# Fitting a helical minibinder to pyridoxamine 5'-phosphate oxidase

This site on pyridoxamine 5'-phosphate oxidase from Micrococcales poses a problem of mixed chemistry. A short helix bearing leucines and alanine lies among loops and strands with acidic and basic side chains, so a binder must accommodate nonpolar surface, exposed backbone and charge within a small area.

The target sequence: MSTAGMIEISEDECLKLLRAFEFGRIAFRIADALEVFPVNYHADGRHITFRTAPGTKLAGVLLADDVVFEIDHIGEREAWSVVAHGRARRLESSSELEQAEQLPIRPLVPSVKREFVRIELSRVSGRRFHRGPQPDPAAEPLVDSTD

The starting binder, 63 residues long: SVRAALREVRRRLERVLGANGEERLAAEMLKSFQRLGKEGVSADFLLLLLEMFLDWYERRKAQ

A model of the two together, with the target as the first chain:
């Protein structure tokens, strides 16, 4: 569906965009609070993996019933966004942790982040907007003009 | 054990949140901890999550 230059992105294209980028935002509700924070991540298949330190971010994302993950891009001629829902879990097994250590997840700030979190994506959707030149008012017909 | 950890989670949630009149929130959070226990989260990690959640809760309440 399209509205004024807005086009829905297919799920397959959304997953491709998730795999093509490495920075996004995680949002969740815990208690009466909405929280959001930026993360560097790796996407593969239908899951997002990121690293974090023990603390309130780790607790909040794991305790939430649903987490939202978002990426976007604003370019000269187009903009798009992808929003995904899912459930988070901590990676615990030695084999999962060893595999996750090989993922290209670049920290935003140099720090020791020992925990890996994986979000299994359940719903993925996206929208693309065309960012053409502003319409020329002189070129558009007047609605109630009288000659 | 996971069962013993969840009993401690319930006790602490009811004590801390109940003291602030948030018995419904305590019940909702307990469901989240119980879900994690069913998903295989260890007893030690459940208790760690409890401490992190309560620290977050108390910081927000102090605002």
């Amino acid at each position: 569906m399209s509205t004024a230059g807005m086009i829905e992105i297919s799920e397959d294209e959304c997953l491709k965009l998730l795999r093509a980028f490495e920075f996004g935002r995680i949002a969740f509700r815990i208690a009466d609070a909405l929280e959001v924070f930026p993360v560097n991540y790796h996407a593969d298949g239908r899951h997002i993996t990121f690293r974090t330190a023990p603390g309130t971010k780790l607790a909040g994302v794991l305790l939430a019933d649903d987490v939202v993950f978002e990426i976007d891009h604003i370019g000269e001629r187009e903009a798009w966004s992808v929003v995904a829902h899912g459930r988070a879990r901590r990676l615990e097994s030695s084999s999962e942790l060893e595999q996750a250590e090989q993922l290209p997840i670049r920290p935003l700030v140099p720090s020791v982040k020992r925990e890996f979190v994986r979000i299994e994506l359940s719903r993925v959707s996206g929208r693309r907007f065309h960012r053409g030149p502003q319409p020329d008012p002189a070129a558009e017909p007047l609605v109630d003009s009288t000659d | 054990s996971v069962r013993a950890a969840l009993r401690e989670v319930r006790r602490r949630l009811e004590r801390v949140l109940g003291a602030n009149g948030e018995e419904r929130l305590a019940a909702e959070m307990l469901k989240s901890f119980q879900r994690l226990g069913k998903e295989g989260v260890s007893a030690d990690f459940l208790l760690l999550l409890l401490e992190m959640f309560l620290d977050w809760y108390e910081r927000r309440k102090a605002q």

All structures and outcomes here come from a computed model, so they are plausible predictions that no measurement has confirmed. The binder meets the target through its second and third helices. Each candidate carries one edit to the binder and is compared with the reference, the best design so far.

## Around the target's helix

F45R puts arginine in place of Phe45, on the binder's third helix, whose ring rests against target Leu58, Leu62 and Arg90. The candidate ranks far lower than the reference. No reliable bound arrangement emerges, probably because a positive charge suits neither the leucines nor the neighboring target arginine.

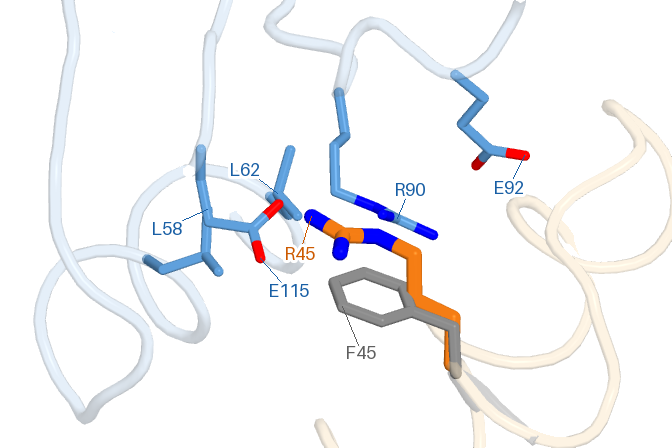
F45R overlaid on the reference pose near target Leu58, Leu62 and Arg90, with the old side chain gray, the new one orange and target residues blue. Each close-up shows one of several predicted models, with close polar atoms joined by dashes; the text follows the consensus of the predictions, so the two can differ.

On the second helix, L36D replaces a leucine that touches target Leu63. Predicted affinity decreases sharply, and the model cannot place the binder with confidence. Burying a carboxylate against leucine would cost it its surrounding water without supplying a polar partner.

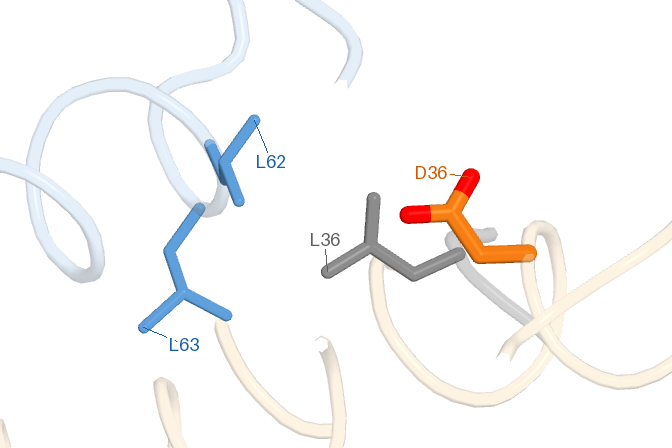
L36D overlaid on the reference pose, with target Leu62 and Leu63.

F45Y adds a hydroxyl to the ring that meets target Leu58, Leu62 and Arg90. The ranking is about the same, and phenylalanine stays. Tyrosine retains only the contact with target Arg90, suggesting that an uncharged ring here matters more than its exact fit against the leucines.

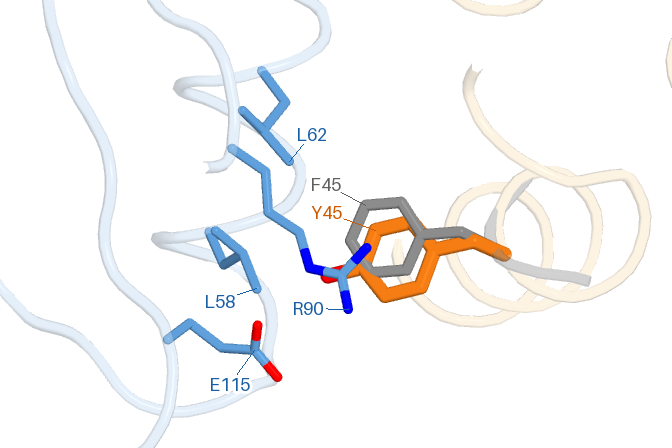
F45Y beside target Leu58, Leu62 and Arg90.

## Along the binder's third helix

R60K exchanges an arginine that touches target Ala33 and forms a salt bridge with target Glu35. Predicted affinity is essentially unchanged, so the reference stands. Lysine keeps the salt bridge, which may be enough to make it an adequate substitute, although it loses target Ala33 and binder Trp56 loses target Ile30.

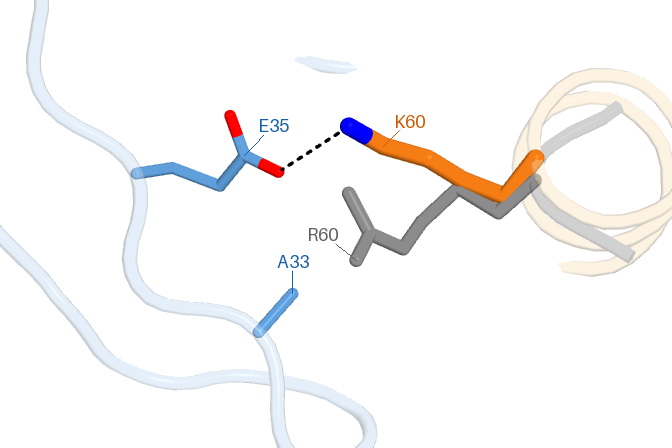
R60K with target Ala33 and Glu35.

D55S removes the charge of an aspartate that has no lasting contact with the target. This candidate ranks about level with the reference and is not adopted. Serine also finds no stable partner, as expected of a position outside the interface.

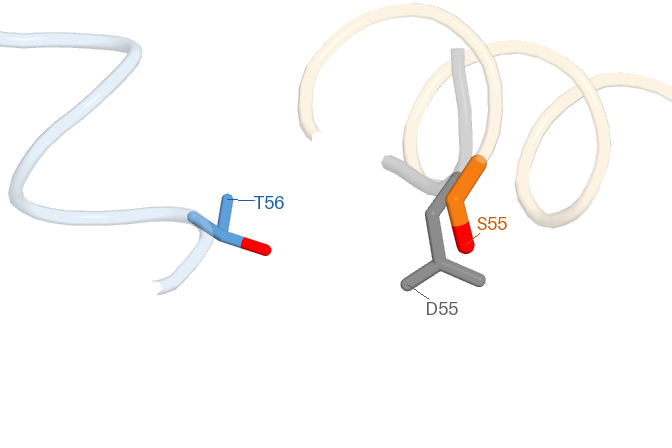
D55S near target Thr56.

M52R changes the methionine lying over target Pro54, Gly55 and Ala59, where a loop leads into the helix. The candidate is predicted to bind more weakly. Its placement becomes uncertain, plausibly because this small, uncharged patch offers little to compensate a buried guanidinium group.

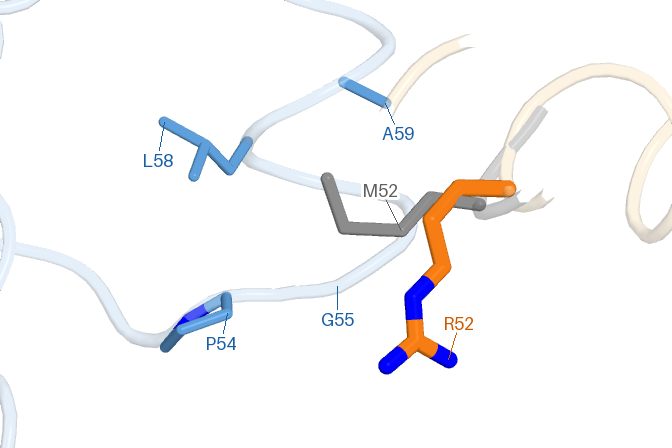
M52R beside target Pro54, Gly55 and Ala59.

L49Y introduces a ring where leucine fits against target Ala59 and Leu62. It ranks much lower, with no dependable model of the complex. The space against the target's helix may be too tight for a long, rigid side chain with a polar tip.

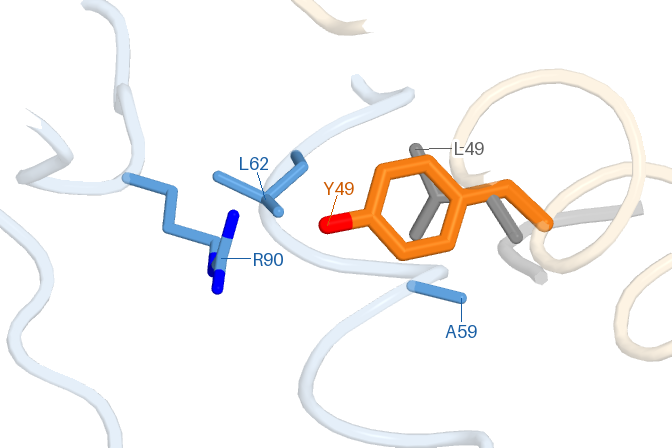
L49Y with target Ala59, Leu62 and Arg90.

## The two ends of the target's helix

S32F replaces a second-helix serine that touches target Leu63 and hydrogen-bonds to its backbone. A large decrease in predicted affinity follows, and the binding geometry is left unresolved. Phenylalanine's side chain cannot make that hydrogen bond and probably crowds the end of the target's helix.

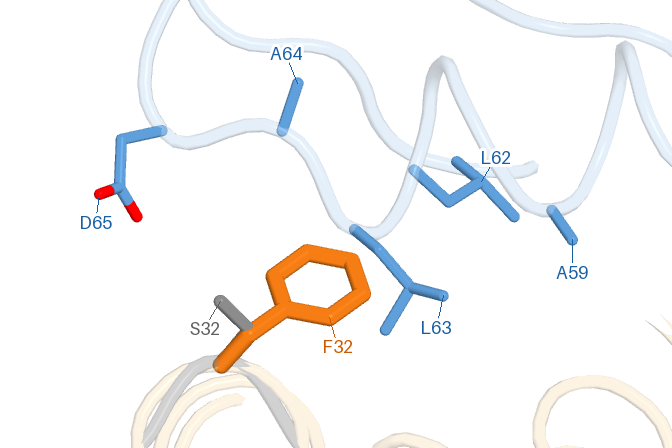
S32F overlaid on the reference pose near target Leu62, Leu63 and Ala64.

M52W puts tryptophan in place of the methionine over target Pro54, Gly55 and Ala59. The candidate ranks higher and becomes the reference. Binder Trp52 keeps those partners and adds target Thr56 and Leu58, while binder Phe45 gives up its contact with that leucine. The broad, flat indole likely covers the surface around the target's glycine more fully than methionine does.

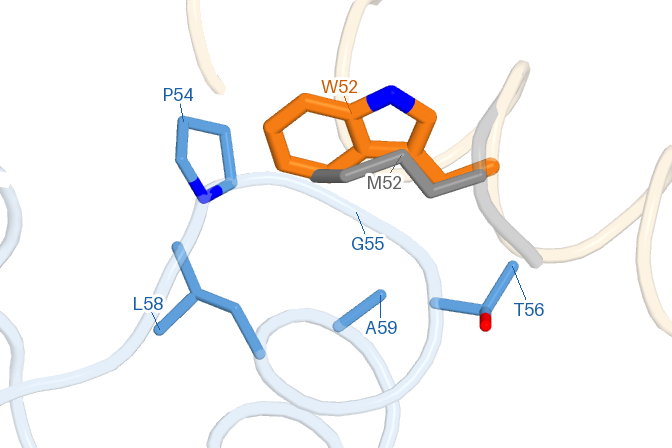
M52W with target Pro54, Gly55, Thr56, Leu58 and Ala59.

One turn away on the third helix, L48R changes a leucine with no persistent target contact. Predicted affinity increases, and binder Arg48 is carried forward alongside Trp52. The arginine has no steady partner on the target either. Contact with target Leu58 passes from binder Trp52 back to Phe45, and salt bridges disappear between binder Arg35 and target Asp65 and between binder Glu39 and target Arg87. These shifts do not explain the gain.

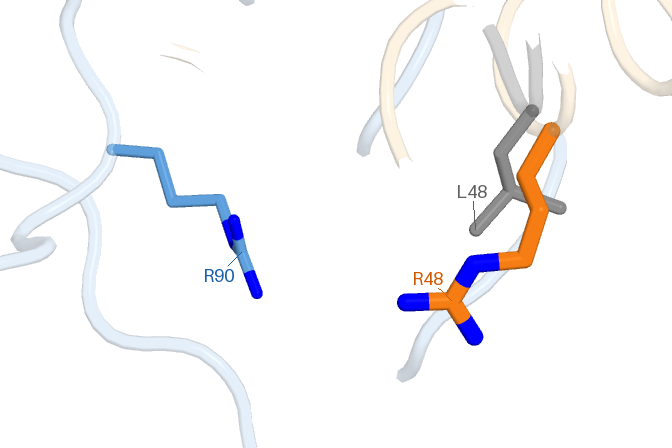
L48R near target Arg90.

W52D substitutes aspartate for the tryptophan, which in this reference covers target Pro54, Gly55 and Ala59. The candidate ranks lower. Aspartate reaches only target Gly55, so lost coverage is a likely cause. Elsewhere, binder Arg48 gains a salt bridge with target Glu115, while binder Glu22 approaches the similarly charged target Asp32.

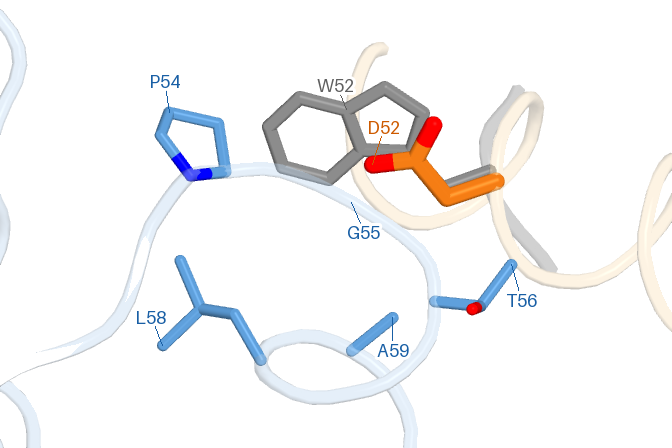
W52D beside target Pro54, Gly55 and Ala59.

S32F is now made with binder Arg48 and Trp52 present, again replacing the serine bonded to the backbone of target Leu63. It is predicted to bind far more weakly, and no trustworthy complex results. The edits on the third helix apparently do nothing to make room for a ring here.

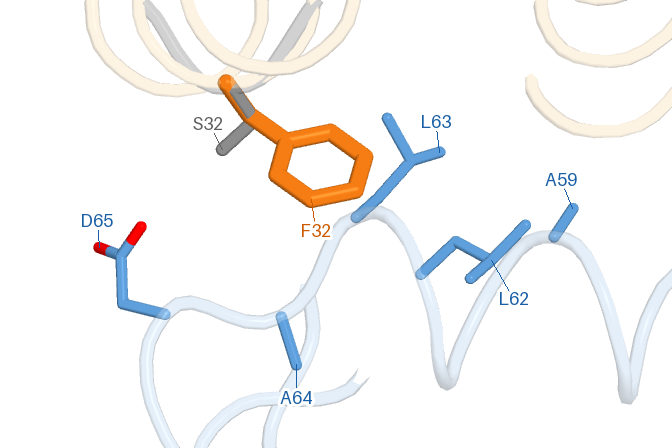
S32F overlaid on the reference pose, with target Leu63, Ala64 and Asp65.

R35K alters a second-helix arginine that hydrogen-bonds to the backbone of target Leu62, Leu63 and Ala64 and leans against target Arg87 despite their like charges. Predicted affinity decreases. Lysine stays against target Arg87 but loses the backbone bonds, while binder Glu39 regains its salt bridge to that arginine. Carbonyls are exposed at a helix's C-terminal end, and arginine's branched head probably spans them better than lysine's amine.

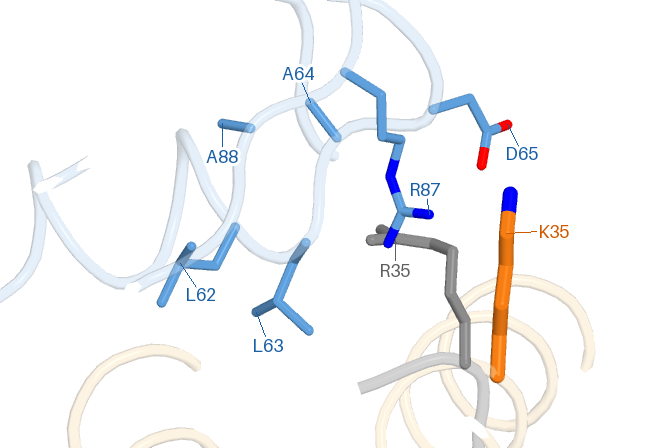
R35K with target Leu62, Leu63, Ala64 and Arg87.

R35Q swaps the same backbone-binding arginine for a neutral amide. This candidate ranks lower than the reference. Glutamine holds no consistent target contact, so any relief from repulsion by target Arg87 seems outweighed by the missing hydrogen bonds.

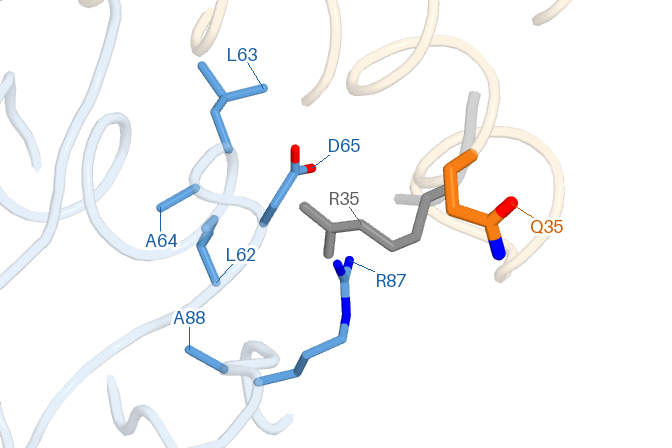
R35Q with target Leu62, Leu63, Ala64 and Arg87.

## Behind the binding face

L17M changes a leucine on the binder's first helix that makes no regular contact with the target. The candidate is predicted to bind much more tightly and becomes the reference. Methionine also stays clear of the target, but binder Leu25 now touches target Asp32, and binder Met29 and Phe53 reach target Ala31. Binder Phe45 loses target Leu58. Repacking within the binder may settle its face against the target's loop, though this is an indirect inference.

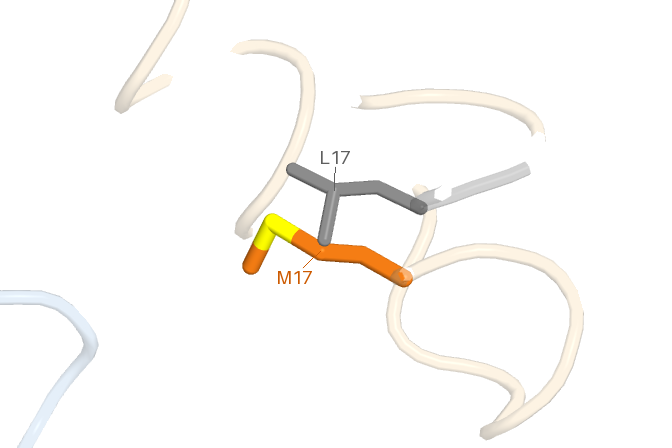
L17M, with no target residue close enough to be drawn.

## The patch around target Gly55 and Ala59

W52H places histidine where tryptophan now spans target Pro54, Gly55, Thr56 and Ala59. Predicted affinity decreases. Histidine touches only target Gly55, although binder Phe45 and Leu49 regain target Leu58 and Leu62, respectively. A smaller, more polar ring appears to leave too much of this patch uncovered.

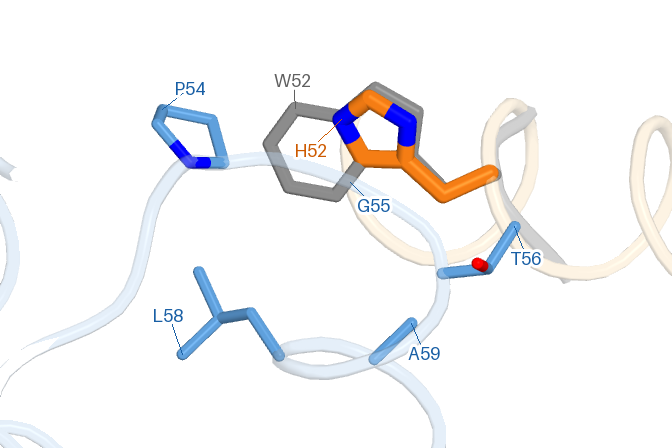
W52H beside target Pro54, Gly55, Thr56 and Ala59.

L49Y is made on the current reference, where the leucine touches only target Ala59. The candidate ranks far lower, and its position on the target is uncertain. The same result in both backgrounds supports the idea that tyrosine is too bulky or too polar here.

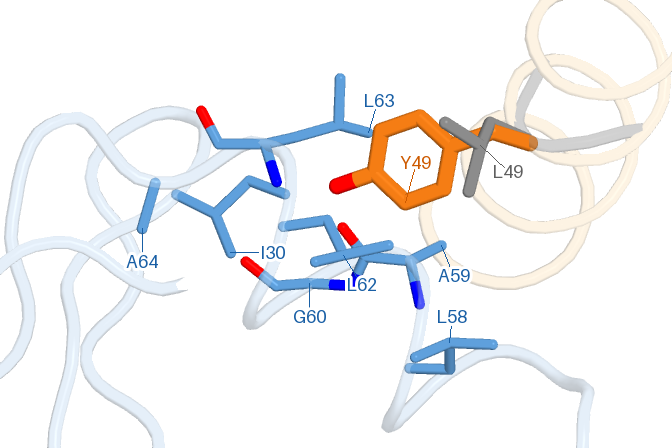
L49Y overlaid on the reference pose near target Ala59, Leu62 and Leu63.

## The interface as a whole

The best design is L17M+L48R+M52W, which ranks far higher than the start and has a confidently predicted interface.

Its sequence: SVRAALREVRRRLERVMGANGEERLAAEMLKSFQRLGKEGVSADFLLRLLEWFLDWYERRKAQ

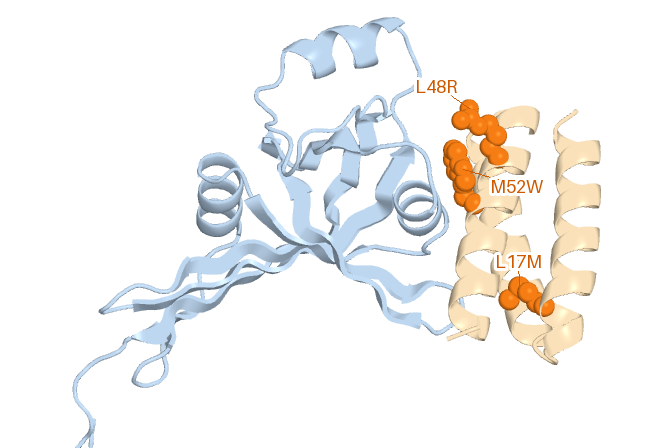
The final complex, with the target pale blue, the binder pale orange and side chains that differ from the start as orange spheres.

The predictions favor a nonpolar face over the target's helix and the adjacent strand and loop. Binder Met29, Phe33, Leu36 and Phe53 surround target Leu63, while binder Trp56 covers target Ile30, Ala31, Ala33 and Thr56, though of these binder residues only Leu36 is tested. On the binder's third helix, the preferred side chains are an uncharged ring at 45, leucine at 49 and a broad tryptophan at 52. On its second helix, small Ser32 and long Arg35 supply hydrogen bonds to the target's backbone.

Away from direct contact, the predictions favor binder Met17 and Arg48, for less certain reasons, and are indifferent to serine at 55 or lysine at 60. They argue against aspartate at binder position 36, arginine at 45, bulky rings at 32 or 49, charged residues or histidine at 52, and lysine or glutamine at 35.